Researcher: The target is a YxeA family protein from Lactobacillaceae: MRKWIYALVALIVVGLGFGWYQYEYGGQSYYTKITTKGERQVRTADNGDKYIDYQYKLPAYNKAGDKRTVDFNGNKERPLKRNAYLQLKVSRQKGVISWQAVTKGDVPAKATAKLDE

The starting design is a 73-residue minibinder: SLFKEFILKQLIKGIIKNTKMIEELEEEAKNAEIDEAKGDDKDYVKDHKGFLESNISILTTALKMLLEDLANQ

Where does it sit?

Modeller: All structures and outcomes here are computed predictions, judged at the interface, not measurements. The binder's two helices lie along the target's N-terminal helix, covering W4, A7, L8, L11, V14, F18 and Y21. Binder E33 and D35 also form backbone hydrogen bonds with a target strand, at W99 and I97 respectively.

Researcher: What does D47->P do in the binder's second helix?

Modeller: It ranks lower than the start. D47 only grazes target Y21, yet the variant cannot be placed reliably. Proline lacks a backbone amide hydrogen and may disturb the helix here.

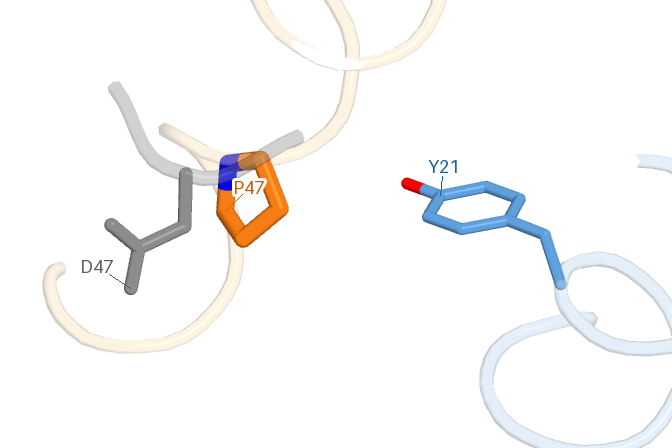
D47->P near target Y21, with the old side chain gray, the new one orange and target residues blue. These views use one predicted model apiece and draw its polar contacts as dashes; the text goes by what most predictions agree on, which may be fewer bonds.

Researcher: And L11->M in the first helix?

Modeller: It scores about level, so the start remains the current lead. Flexible methionine keeps the contact with target L11 and adds A7. Other contacts appear too, but binder L59 and A62 lose theirs with target L11 and A7, suggesting an even trade.

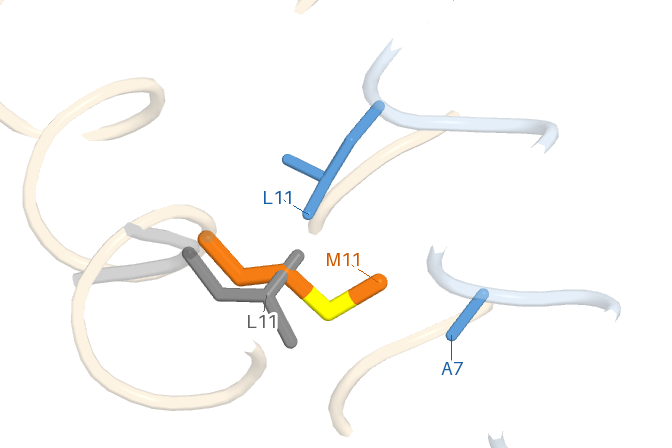
L11->M beside target A7 and L11.

Researcher: What about K4->A with I34->F, at opposite ends of that helix?

Modeller: The pair scores below the current lead. K4 rests against target W4, while I34 skims target N75, I97 and S98. The variant has no dependable placement, and neither substitution can be blamed alone.

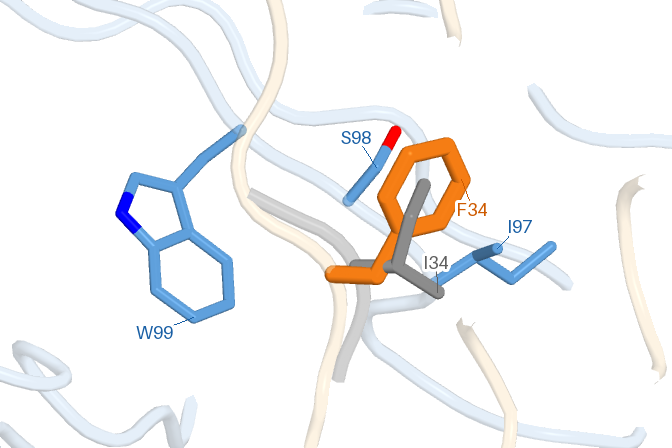
I34->F near target I97, S98 and W99.

Researcher: How does H48->L fare in the second helix?

Modeller: It is predicted to diminish binding. Histidine lies against target Y21, and with leucine the docking becomes uncertain. A flat, polar ring may suit that tyrosine better than an aliphatic group.

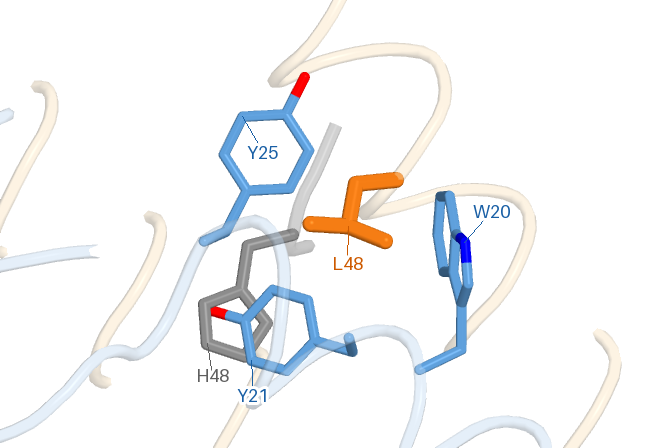
H48->L with target W20, Y21 and Y25.

Researcher: And L66->I, further along?

Modeller: The rank is essentially unchanged, and the substitution is not kept. Isoleucine retains target W4 and A7 but loses K3. Binder D69 exchanges its salt bridge to target K3 for a hydrogen bond to W4, which binder L8 no longer contacts.

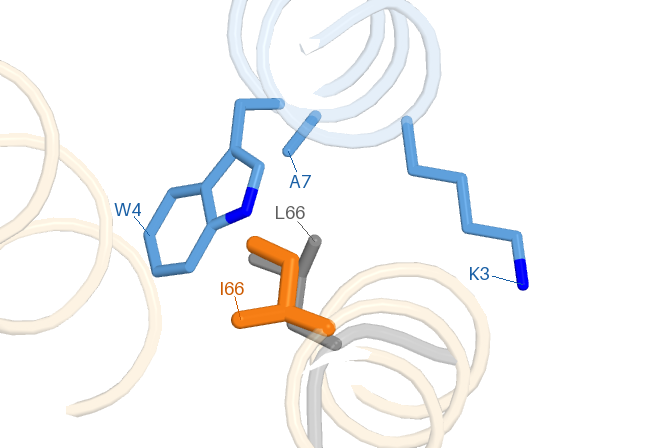
L66->I beside target K3, W4 and A7.

Researcher: What comes of K46->T with L66->P, both in the second helix?

Modeller: This pair ranks higher and becomes the current lead. Neither residue at 46 steadily contacts the target, and proline keeps only target W4. The binder shifts: its A32 and D35 gain backbone hydrogen bonds to target K76, and its A37 pairs with target A101. Binder E28 loses its salt bridge to target K89, and E33 leaves target W99. The new arrangement may explain the gain, but neither substitution is isolated.

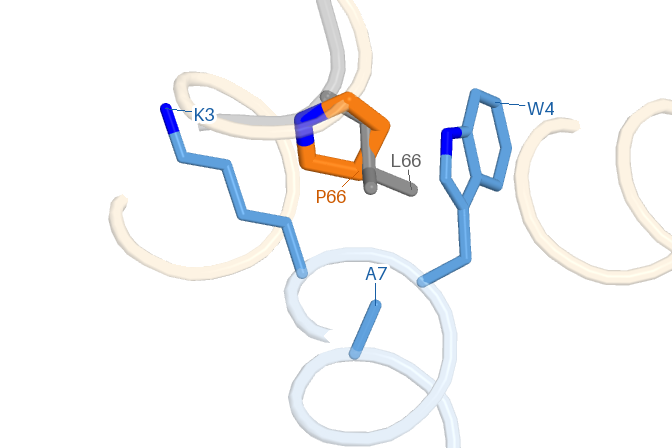
L66->P near target K3, W4 and A7, with the old binder laid onto the new pose.

Researcher: From there, what does K4->W do?

Modeller: It scores far below the current lead. Lysine lies against target W4, and the variant finds no reliable position. A slender, positively charged side chain may fit that ring better than a bulky indole.

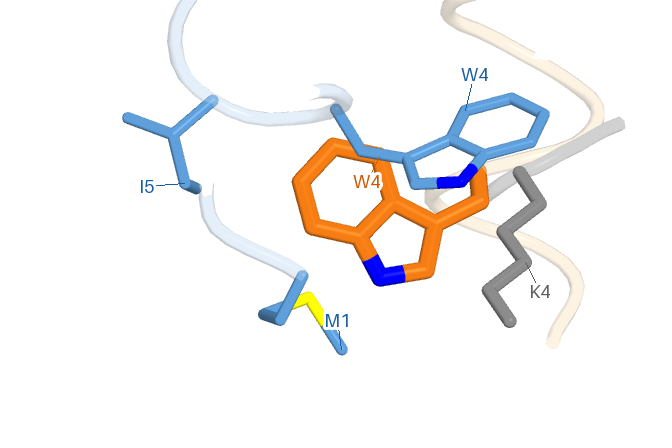
K4->W overlaid on the earlier pose, near target M1, W4 and I5.

Researcher: And A32->D, late in the first helix?

Modeller: That is expected to reduce affinity sharply, and the placement becomes uncertain. A32 bonds to target K76 through backbone, which aspartate could also do, so the contact alone doesn't explain the drop.

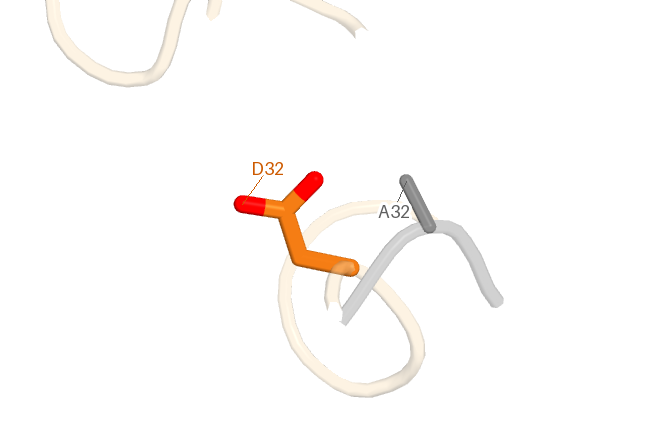
A32->D overlaid on the earlier pose, with no target residue close enough to draw.

Researcher: What about Q10->M in the same helix?

Modeller: It ranks far lower. Glutamine touches target L11, which methionine would seem to suit, yet no convincing complex emerges. The contacts leave this unexplained.

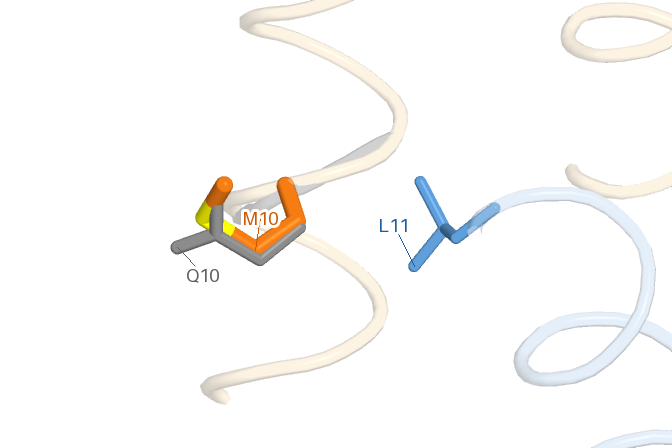
Q10->M overlaid on the earlier pose, beside target L11.

Researcher: How does the round combining K38->M in the binder's strand and N55->E in its second helix go?

Modeller: It is far inferior by the score. K38 has a backbone hydrogen bond to target K76 and leans on Q100, while N55 meets target V14. The variant's docking is unresolved. A charge beside valine may be costly, but either substitution could be responsible.

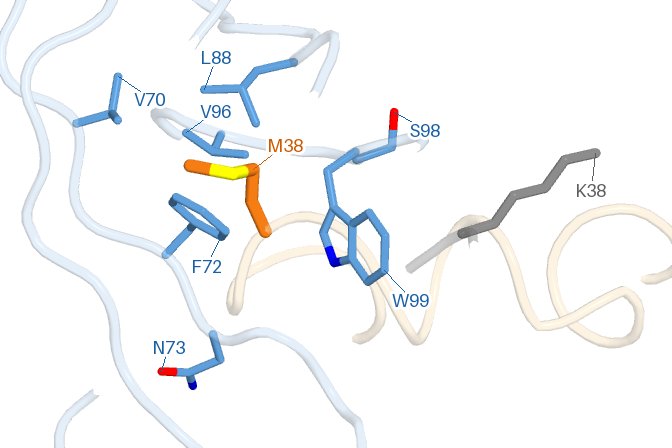
K38->M overlaid on the earlier pose, with target residues including F72, V96, S98 and W99.

Researcher: And I7->Y with L52->V, one in each helix?

Modeller: Together they are predicted to diminish binding greatly. I7 nestles against target W4 and L8, whereas L52 only brushes target F18. Tyrosine might crowd the site, but with two changes and no trustworthy placement, that is tentative.

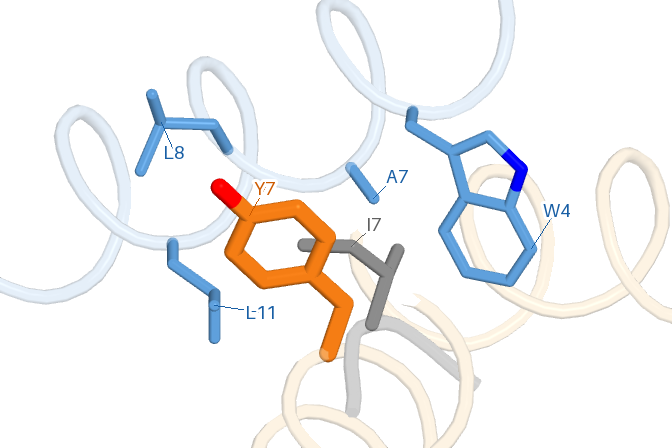
I7->Y among target W4, A7, L8 and L11.

Researcher: What does I7->S do alone?

Modeller: It ranks far below the current lead, again without a settled position. Small, polar serine probably cannot replace isoleucine's hydrophobic contact with target W4 and L8. Both rounds fit a preference for a medium-sized nonpolar side chain.

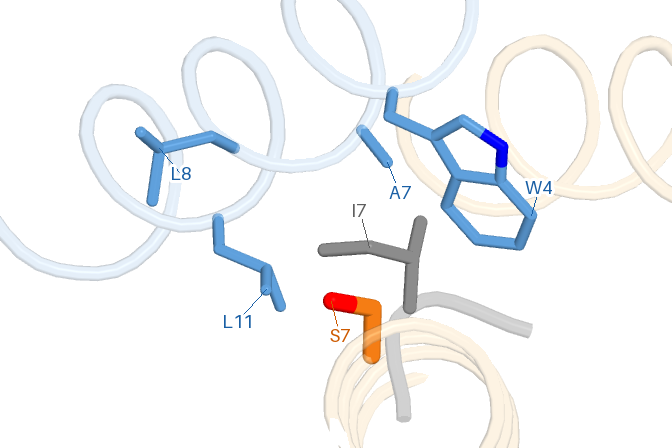
I7->S among target W4, A7, L8 and L11.

Researcher: And D69->N, near the binder's C-terminus?

Modeller: A large reduction in affinity is expected. In the current lead, D69 only skims target K3 and W4, and the variant cannot be docked with confidence. Losing a negative charge near lysine may matter, though such light contact hardly explains the size of the drop.

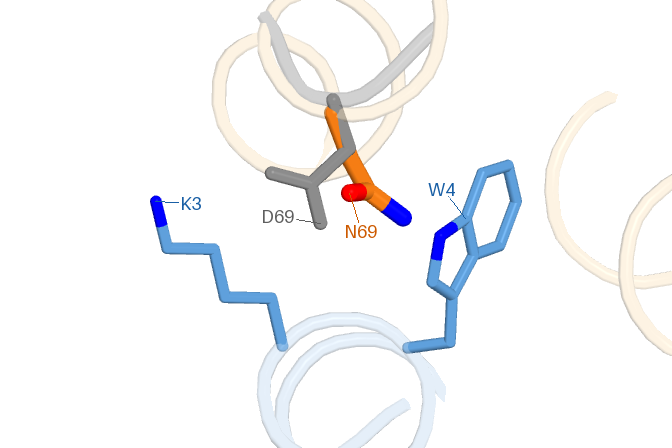
D69->N overlaid on the earlier pose, near target K3 and W4.

Researcher: What about A37->E in the binder's loop with D40->I in its strand?

Modeller: They score above the current lead, and both carry forward. Position 37 keeps its backbone pairing with target A101 and now also rests against it. Position 40 keeps its backbone bond to target N75 and adds contact with S98. Binder F3 loses target L8. Extra packing around preserved hydrogen bonds plausibly helps, though the credit cannot be divided.

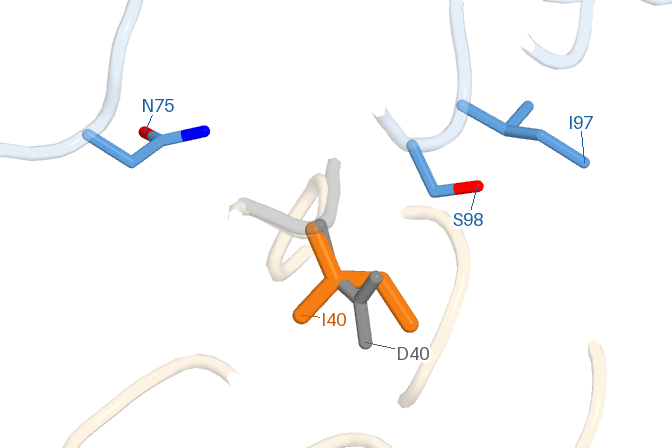
D40->I beside target N75, I97 and S98.

Researcher: How does P66->V compare?

Modeller: It is predicted to boost binding and becomes the current lead. Valine touches target W4 as proline does, while binder F3 gains target M1 and regains L8. Restoring a backbone amide hydrogen may steady the helix, which would mean proline need not be the source of the earlier paired gain.

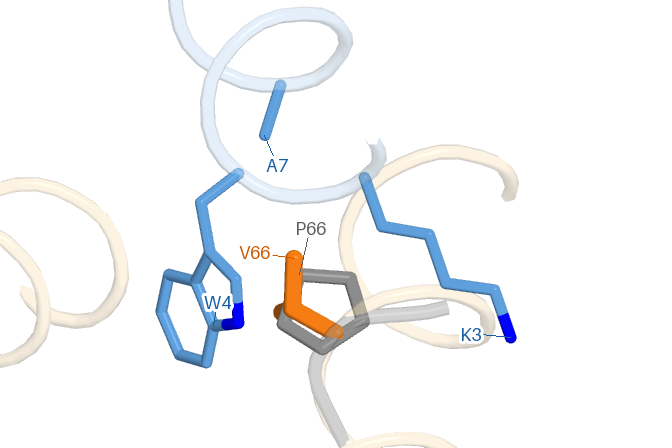
P66->V beside target K3, W4 and A7.

Researcher: And D47->R with F51->E in the second helix?

Modeller: That variant is inferior by the score. D47's salt bridge to target K94 gives way to two neighbouring positive charges. F51 covers target G17, F18 and Y21, whereas glutamate scarcely reaches Y21. Both repulsion and lost aromatic packing could contribute.

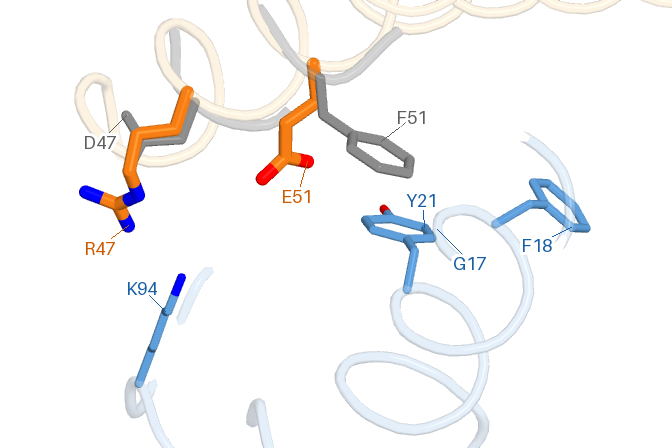
F51->E and D47->R with target G17, F18, Y21 and K94.

Researcher: What does N55->D do?

Modeller: It ranks lower. Aspartate still meets target V14, but binder L59 loses target L11. A negative charge is probably unwelcome on this hydrophobic face, consistent with the round containing N55->E.

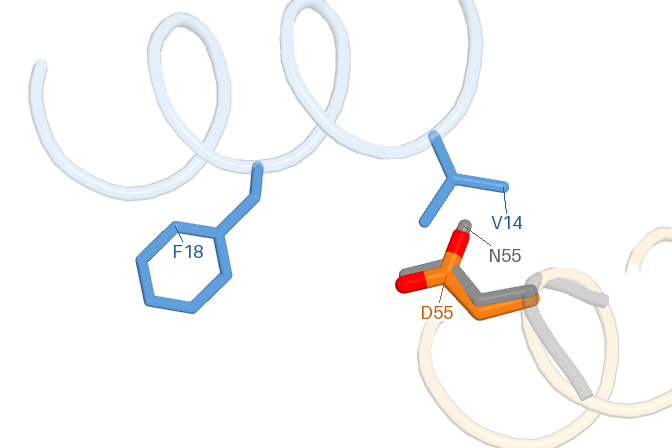
N55->D beside target V14 and F18.

Researcher: Which design ranks highest overall?

Modeller: The one carrying A37->E, D40->I, K46->T and L66->V. It scores far above the start, with a confidently predicted interface: SLFKEFILKQLIKGIIKNTKMIEELEEEAKNAEIDEEKGIDKDYVTDHKGFLESNISILTTALKMVLEDLANQ

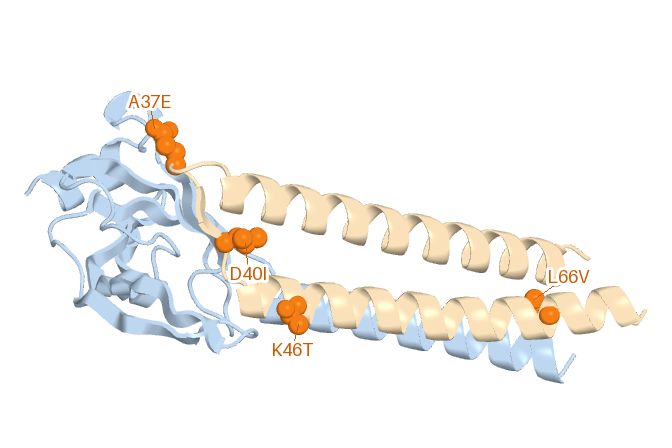
The final complex, with the target pale blue, the binder pale orange and side chains that differ from the start as orange spheres.

Researcher: So what does this target want from a binder?

Modeller: The predictions favor a largely nonpolar face along the target helix. Binder F3, I7 and V66 gather around target W4, binder I58 and L59 cover target V14, and aromatic F51 meets target F18 and Y21. Position 7 appears to need a medium-sized hydrophobic side chain, while 11 and 66 tolerate some variation. Along this face, the predictions also favor keeping binder K4, Q10, H48 and D69, a neutral residue at 55, and an acid at 47 opposite target K94.

At the target's strand and nearby loops, they favor backbone hydrogen bonds from binder residues 32 to 41, with E37 and I40 together adding packing. They disfavor proline at 47, aspartate at 32, tryptophan at 4, serine at 7 and negative charge against the hydrophobic middle of the target helix.